Student: The target is a cold-shock DNA-binding protein family member from Acetobacteraceae, possibly a single domain of it.

Target sequence: MPTGTVVWYQAHKGYGFIRPDDGGPDVMVHASVVEAAGRRELKKGEEITYEATQLPKKPAPIVTRIAPG

Starting antibody Fv, numbered sequentially along each chain: VH: QVQLVQSGAEVKKPGSSVKVSCKASGGTFGFSHFSWVRQAPGQGLEWMGWILFGYGYTNYAQKFQGRVIITADESSNTAYMELNSLKSEDTAVYYCAKDENDPEALKTGEEDPDLDIWGQGTMVTVSS VL: DIVLTQTPLSLPVSLGDQASISCRSSQSLVASDGYSLLHWYLQKPGQSPKLLIYKASDRASGVPDRFSGSGSGTDFTLKISRVEAEDLGVYFCSQSIRYNPITFGAGTKLELK

Folding the sequences together gives this model.
């Protein structure tokens, strides 16, 4: 599973971004994915193990799940 | 310049439904929240919910949960709000509003204001 | 839901006066980044609301510098240093600190004496 660092996550916006360790484009993570992993937020600078996909013609790839802990 | 243009006024009977459209032009919409806000005559503003355009995530105010459906059509850059089981209390002007997002600014953590760009409003009148 | 209480509800002024409008929140509006997510809008008769101030003190694009916002946490103020005719209308505060819902104050009508 890819790993990356939280660039920012803003609970009031309901999303944030993870910067992949392998240098790809930043990946959008929505609150629904964060909450499905049992979390209320992600902290800037936190290392995250995740799965992602690129939807056609979208500005950023999206996170589909985050690994626990 | 971003513009939001809404569908025209509607007169509805109680118990029916209304679907209002909001067409966006002049910008990038992939991280935009399209909110719907209503205002009854002589009253304040009431947020109904939003959709994250292009991604389909929705969020509804509890008061409208189960009655409101917010959707988007990416091919036409149009958001929709459908309100079911209309009552006279639903008589209001319905606004769409969006944040103005710049994907490059989002990479740096800069924030755009919420509810920055507003449509012209759609009057929905519910009467017997 | 977070309740926003605006005072006064009606504010009669003469052109050229300074005007001051208060918004008080039932809960803190400070986000994790330290900003207060309190915003101000002006709605003129027959028009959509227009954003004036966001994050308590940041002016939206094209808003004259006679408009200023201040405050943090729960107590916020909008000031207009010299009221002009184009400033007349209803002012709303709004908060977006929670993902759901966004809420608005009841409005303050700025009107000529």
């Amino acid at each position: 599973m890819p790993t990356g660092t939280v660039v920012w996550y803003q609970a009031h916006k309901g999303y944030g971004f993870i910067r992949p360790d392998d240098g790809g484009p930043d990946v959008m993570v929505h609150a629904s994915v964060v909450e499905a992993a049992g979390r209320r937020e992600l902290k800037k600078g936190e290392e995250i193990t995740y799965e992602a996909t690129q939807l056609p013609k979208k500005p950023a790839p999206i996170v589909t799940r985050i690994a626990p802990g | 310049q971003v513009q939001l243009v809404q569908s025209g006024a509607e007169v509805k009977k109680p118990g029916s439904s209304v679907k209002v459209s909001c067409k966006a032009s002049g910008g990038t919409f992939g991280f935009s929240h399209f909110s719907w806000v209503r205002q009854a005559p002589g009253q304040g503003l009431e947020w109904m919910g939003w959709i994250l355009f292009g991604y389909g995530y929705t969020n509804y105010a509890q008061k409208f949960q189960g009655r409101v459906i917010i959707t988007a059509d990416e091919s036409s850059n149009t958001a929709y709000m459908e309100l079911n089981s209309l009552k006279s209390e639903d008589t209001a002007v319905y606004y769409c509003a969006k944040d103005e997002n710049d994907p490059e600014a989002l990479k740096t953590g800069e924030e755009d204001p919420d509810l920055d760009i507003w449509g012209q409003g759609t009057m929905v009148t519910v009467s017997s | 839901d977070i309740v926003l209480t605006q005072t006064p509800l009606s504010l009669p002024v003469s052109l050229g006066d300074q005007a001051s409008i208060s918004c008080r929140s039932s809960q803190s509006l400070v986000a994790s980044d330290g900003y207060s997510l309190l915003h101000w809008y002006l709605q003129k008769p027959g028009q959509s609301p227009k954003l004036l101030i966001y994050k308590a003190s940041d002016r939206a694009s094209g808003v004259p510098d006679r408009f200023s916002g201040s405050g943090s946490g729960t107590d916020f103020t909008l000031k207009i240093s010299r009221v002009e005719a184009e400033d007349l209308g209803v002012y709303f505060c709004s908060q977006s600190i929670r993902y759901n819902p966004i809420t608005f104050g009841a409005g303050t009508k700025l009107e000529l004496k």

Tutor: All structures and binding effects here are computed estimates, which only experiments could confirm.

Student: The first trial changes heavy-chain Gly30 to Lys and Asp112 to Ser. What happens?

Tutor: Gly30, in CDR-H1, has no stable target contact, while Asp112, in CDR-H3, hydrogen-bonds through its backbone to target Lys13. The pair scores about level with the parent sequence, which stays. Lys30 reaches target Pro59, and Ser112 keeps the backbone bond and adds another to Lys13, without apparent net benefit.

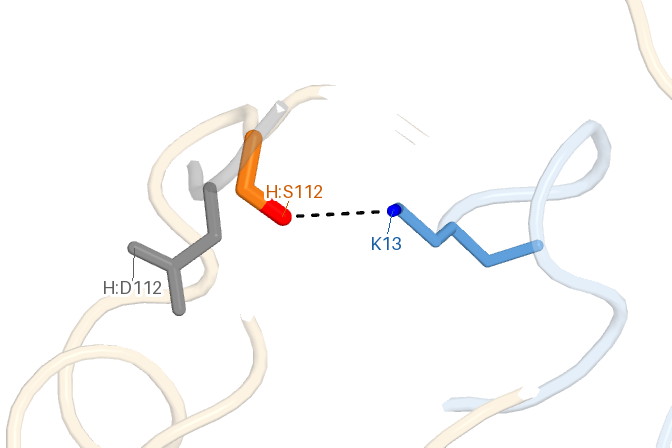
Heavy-chain Asp112 to Ser beside target Lys13, with the old side chain gray, the new one orange and target residues blue. Dashes in these pictures mark polar contacts in a single prediction; the text follows the consensus of the predictions, so the two can differ.

Student: What about heavy-chain Asp112 to Pro?

Tutor: This replaces the same residue whose backbone bonds to target Lys13. It is a predicted loss, and the parent sequence is kept. The variant cannot be placed reliably on the target, so its contacts are uncertain. Proline's rigid ring may distort the loop in a way that serine does not.

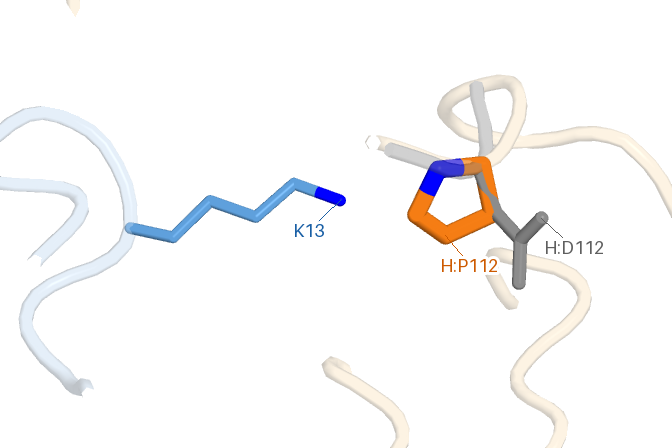
Heavy-chain Asp112 to Pro, with target Lys13.

Student: And heavy-chain Tyr55 to Phe?

Tutor: Tyr55, in CDR-H2, lies against target Met28, Lys58, Pro59 and Ile62 and hydrogen-bonds to the backbone of Ala60. Phe is superior by the score and enters the parent sequence. It nestles among Met28, Pro59, Ala60 and Ile62, although the hydrogen bond disappears, as does a salt bridge from heavy-chain framework Glu74 to target Lys58. This largely nonpolar patch probably suits a ring with no hydroxyl to bury.

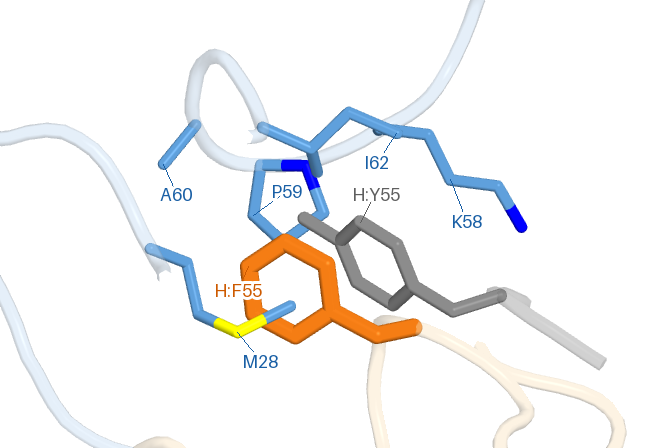
Heavy-chain Tyr55 to Phe, with target Met28, Lys58, Pro59, Ala60 and Ile62.

Student: How do heavy-chain Phe31 to Tyr and light-chain Ser96 to Asn fare together?

Tutor: Phe31 contacts target Phe17 and Pro59, and its backbone hydrogen-bonds to Tyr15. Ser96, in CDR-L3, only grazes target His12. The result is a predicted gain, and both are carried forward. Tyr31 keeps those interactions and also leans on Tyr15, while Asn96 remains marginal. Extra packing might help, but neither substitution can be credited separately.

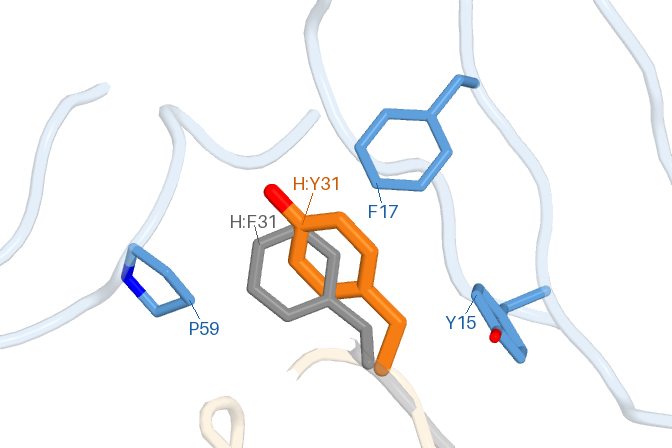
Heavy-chain Phe31 to Tyr, with target Tyr15, Phe17 and Pro59.

Student: Next come heavy-chain His33 to Phe and Gly54 to Val.

Tutor: His33 rests against target Lys13 and Tyr15 and hydrogen-bonds to the Lys13 backbone. Gly54 skims target Lys57, Lys58 and Pro59. This variant is far inferior by the score and is dropped. Phe33 preserves the packing without the hydrogen bond, Val54 meets Pro59, and heavy-chain Tyr31 loses its backbone bond to Tyr15. The missing polar ring, crowding where glycine was, or both could be responsible.

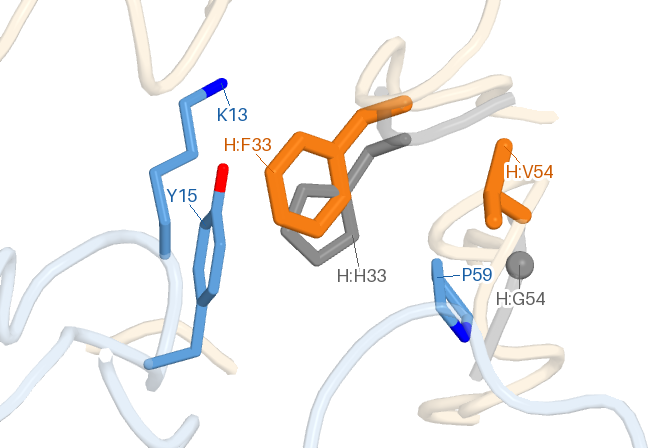
Heavy-chain His33 to Phe and Gly54 to Val, with target Lys13, Tyr15 and Pro59.

Student: What if heavy-chain Phe55 goes back to Tyr?

Tutor: In the parent sequence, Phe55 touches target Met28, Pro59, Ala60 and Ile62, with a backbone hydrogen bond to Lys58. Reversion gives a predicted loss, so Phe stays. Tyr holds on to just Met28 and Ile62. Heavy-chain Gly54 and Glu74 gain polar links to target Lys58, and light-chain Tyr99 to target His30, but these apparently fail to offset a poorer fit.

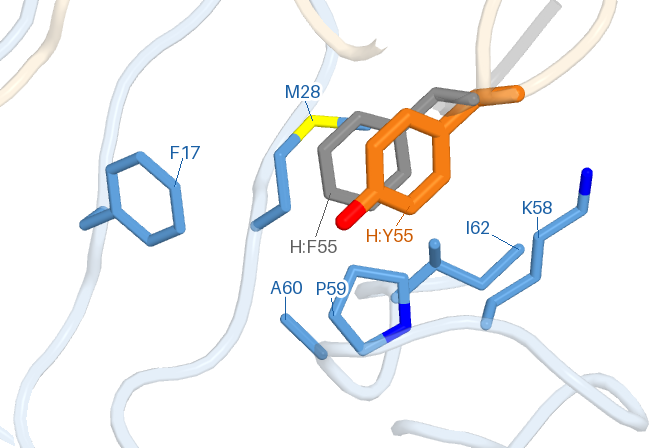
Heavy-chain Phe55 to Tyr, with target Phe17, Met28, Lys58, Pro59, Ala60 and Ile62.

Student: And heavy-chain Phe55 to Tyr combined with light-chain Ile97 to Asn?

Tutor: Phe55 occupies that nonpolar patch, and Ile97 just brushes target His12. The combination is inferior by the score and is set aside. Tyr55 now reaches Pro59 and bonds to the Ala60 backbone, and the links from heavy-chain Gly54 and Glu74 to Lys58 return. Asn97 has no lasting contact, and light-chain Tyr99 leaves target Gly14 and Ala31. Since Tyr55 is unfavorable alone, Asn97 need not be to blame.

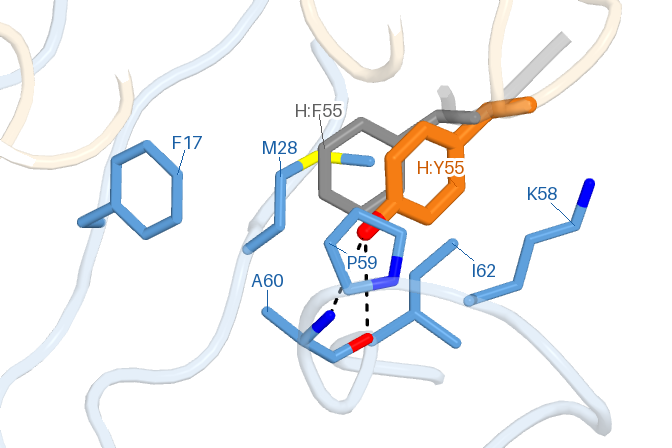
Heavy-chain Phe55 to Tyr, with target Phe17, Met28, Lys58, Pro59, Ala60 and Ile62.

Student: What comes of heavy-chain Tyr57 to Leu with light-chain Tyr99 to His?

Tutor: Tyr57, in CDR-H2, covers target Met28 and His30. Tyr99, in CDR-L3, spans target His12, Lys13, Gly14 and Ala31. A large predicted loss follows, leaving the parent sequence unchanged. Leu57 retains only His30, and His99 only His12 and Gly14. Both smaller side chains cover less of the target, which plausibly costs, though their shares are unknown.

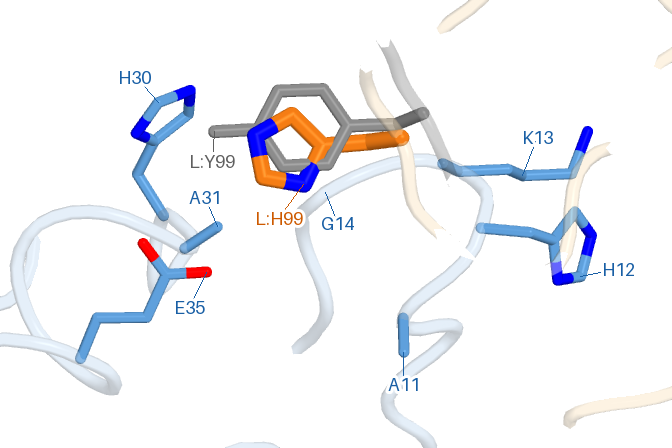
Light-chain Tyr99 to His, with target Ala11, His12, Lys13, Gly14, His30, Ala31 and Glu35.

Student: Take heavy-chain Tyr31 to Val and light-chain Leu37 to Tyr.

Tutor: Tyr31 contacts target Tyr15, Phe17 and Pro59, with its backbone bond to Tyr15. Leu37, in CDR-L1, sits against target His12. By the score the pair is superior, and it becomes the parent sequence. Val31 keeps only the Tyr15 packing, and Tyr37 still meets His12. A ring may suit that histidine, but the contacts do not clearly explain the gain. They do suggest that heavy-chain position 31 need not be aromatic.

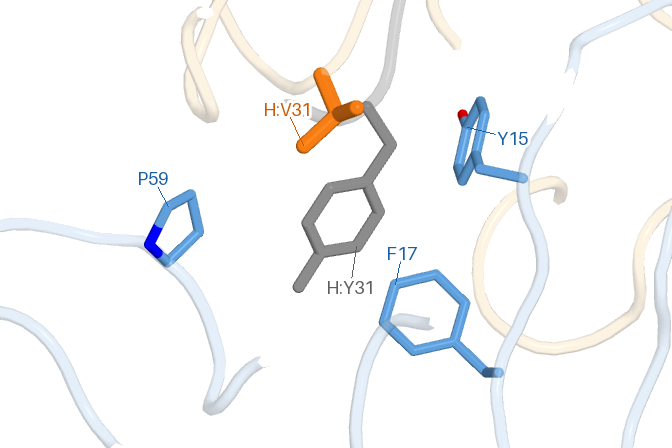
Heavy-chain Tyr31 to Val, with target Tyr15, Phe17 and Pro59.

Student: Does heavy-chain Leu106 to Val matter?

Tutor: Leu106, in CDR-H3, hydrogen-bonds through its backbone to target Trp8. The score is essentially unchanged, and Leu is retained. Val makes the same bond, and heavy-chain Trp50 picks up contact with target Lys13. A main-chain interaction can presumably tolerate this modest shortening.

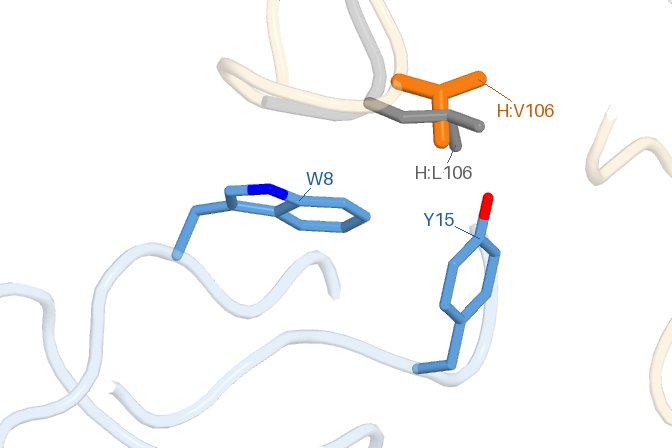
Heavy-chain Leu106 to Val, with target Trp8 and Tyr15.

Student: How about heavy-chain Tyr57 to Ser and Lys107 to Glu, plus light-chain Tyr99 to Trp?

Tutor: Tyr57 lies on target Met28 and His30, while Lys107 grazes target Val7 and Trp8. Tyr99 contacts target Lys13, Gly14, Ala31 and Glu35, hydrogen-bonds to Glu35 and pairs backbones with Ala11. The predicted loss is large, and none is kept. Ser57 loses Met28, although heavy-chain Leu52 now touches it, and Glu107 stays peripheral. Trp99 preserves both hydrogen bonds but trades Lys13 for His30. As in the Leu57 variant, the tyrosines' contacts with Met28 and Lys13 vanish, so either may matter.

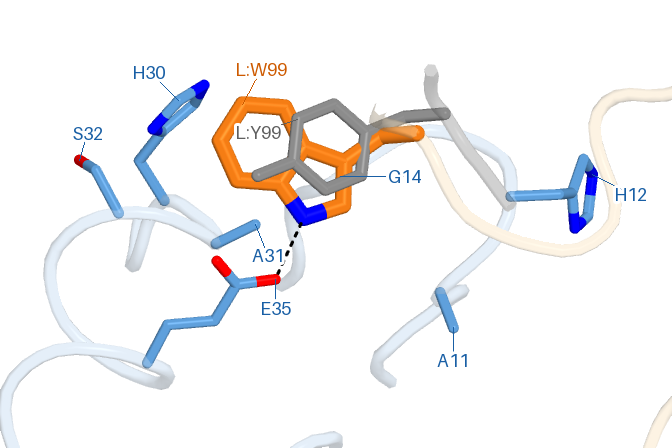
Light-chain Tyr99 to Trp, with target Ala11, His12, Gly14, His30, Ala31, Ser32 and Glu35.

Student: What does heavy-chain Phe55 to Trp do?

Tutor: Phe55 has its contacts with target Met28, Pro59, Ala60 and Ile62 and its backbone bond to Lys58. Trp proves inferior by the score, so Phe remains. The larger ring touches the same patch, and the Lys58 bond shifts to heavy-chain Gly54. Contacts alone explain little here, but like Tyr, Trp adds bulk and a polar group that the site may accommodate poorly.

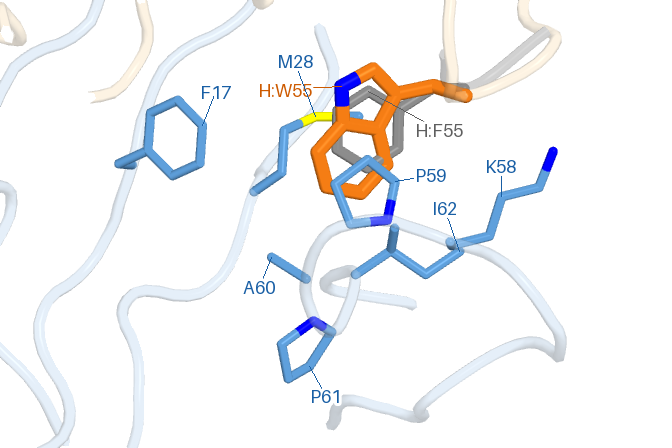
Heavy-chain Phe55 to Trp, with target Phe17, Met28, Lys58, Pro59, Ala60, Pro61 and Ile62.

Student: Now heavy-chain Asp99 to Glu, Glu111 to Asp and Asp112 to Thr, all in CDR-H3?

Tutor: Asp99 forms a salt bridge with target Lys13, Glu111 hydrogen-bonds to target His12, and Asp112 now has only slight contact with Lys13. Together they bring a predicted gain and join the parent sequence. Glu99 keeps its bridge, Asp111 bridges to Lys13 while holding His12, and Thr112 bonds to Lys13 through its backbone. Heavy-chain Trp50 also meets Lys13, and light-chain Tyr99 meets His12. Better placement of negative charge around the lysine is a likely explanation, though no substitution is isolated.

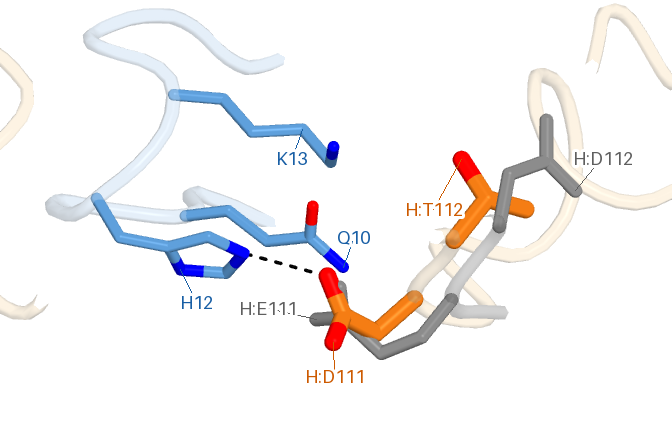
Heavy-chain Glu111 to Asp and Asp112 to Thr, with target Gln10, His12 and Lys13.

Student: What follows from heavy-chain Leu115 to Met and light-chain Arg98 to Lys?

Tutor: Leu115 makes no consistent target contact, and Arg98 sits near the similarly charged target Arg40. There is no clear predicted gain or loss, and the parent sequence stands. Neither new residue engages the target steadily, so any relief of repulsion seems too small to register.

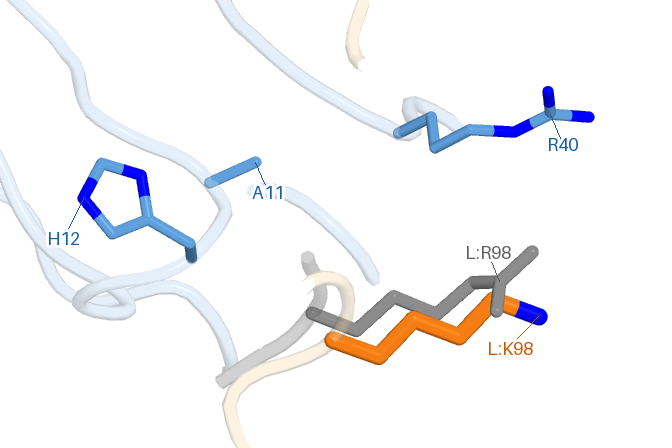
Light-chain Arg98 to Lys, with target Ala11, His12 and Arg40.

Student: And light-chain Arg98 to Lys alone?

Tutor: Arg98 starts beside target Arg40, as before. The variant roughly ties with the parent sequence and is not adopted. Lys98 stays near Arg40 this time, and swapping one positive charge for another probably leaves any repulsion in place.

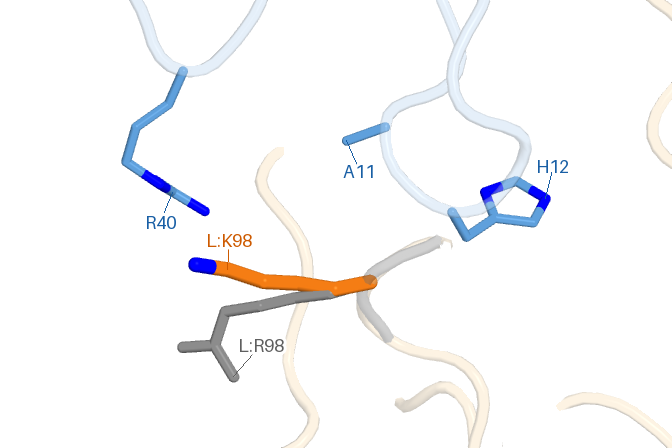
Light-chain Arg98 to Lys, with target Ala11, His12 and Arg40.

Student: What about heavy-chain Gly109 to Ser with light-chain Tyr99 to Leu?

Tutor: The Gly109 backbone hydrogen-bonds to target Gln10. Tyr99 pairs backbones with target Ala11 and His12, packs from His12 through Gly14 and against Ala31 and Glu35, and hydrogen-bonds to Glu35. This pair is inferior by the score and is discarded. Ser109 loses Gln10 and merely skims target Trp8, while Leu99 keeps only packing with His12 and Lys13. Heavy-chain Leu106 also loses its Trp8 bond and Tyr15 contact. Despite some new contacts elsewhere, a disturbed CDR-H3 or the missing tyrosine could explain the result.

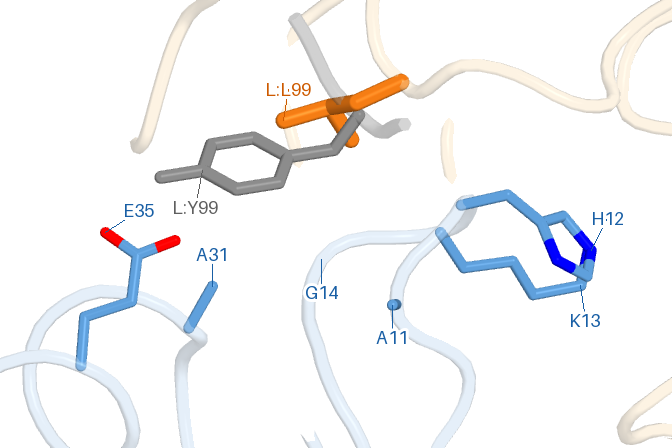
Light-chain Tyr99 to Leu, with target Ala11, His12, Lys13, Gly14, Ala31 and Glu35.

Student: Which design is best overall?

Tutor: The one with heavy-chain Val31, Phe55, Glu99, Asp111 and Thr112 and light-chain Tyr37 and Asn96. It is far superior to the start by the score, and its interface is predicted with confidence.

Its sequence is: VH: QVQLVQSGAEVKKPGSSVKVSCKASGGTFGVSHFSWVRQAPGQGLEWMGWILFGFGYTNYAQKFQGRVIITADESSNTAYMELNSLKSEDTAVYYCAKEENDPEALKTGEDTPDLDIWGQGTMVTVSS VL: DIVLTQTPLSLPVSLGDQASISCRSSQSLVASDGYSYLHWYLQKPGQSPKLLIYKASDRASGVPDRFSGSGSGTDFTLKISRVEAEDLGVYFCSQNIRYNPITFGAGTKLELK

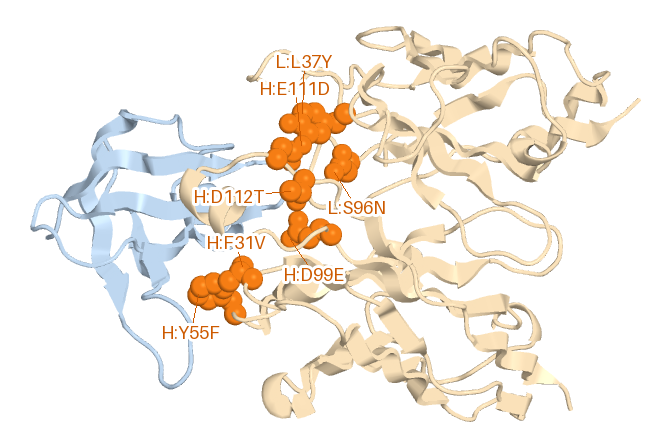
The final complex, with the target pale blue, the binder pale orange and side chains that differ from the start as orange spheres.

Student: So what does this target want from a binder?

Tutor: The predictions favor surrounding target Lys13, in its loop, with acidic side chains at heavy-chain 99, 111 and 114, supported by heavy-chain His33 and Trp50. They favor Phe at heavy-chain 55 for the nonpolar patch of target Met28, Pro59, Ala60 and Ile62, and hydrophobic residues at heavy-chain 31, 52 and 106 around target Tyr15. Heavy-chain Tyr57 covers target Met28 and His30, light-chain Tyr37 meets target His12, and light-chain Tyr99 stretches from the Lys13 loop to the helix bearing Ala31 and Glu35.

They disfavor Tyr or Trp at heavy-chain 55 and Pro at heavy-chain 112. Replacing heavy-chain His33, Gly54, Tyr57 or Gly109, or light-chain Tyr99, also looks risky, although that evidence comes only from combined substitutions.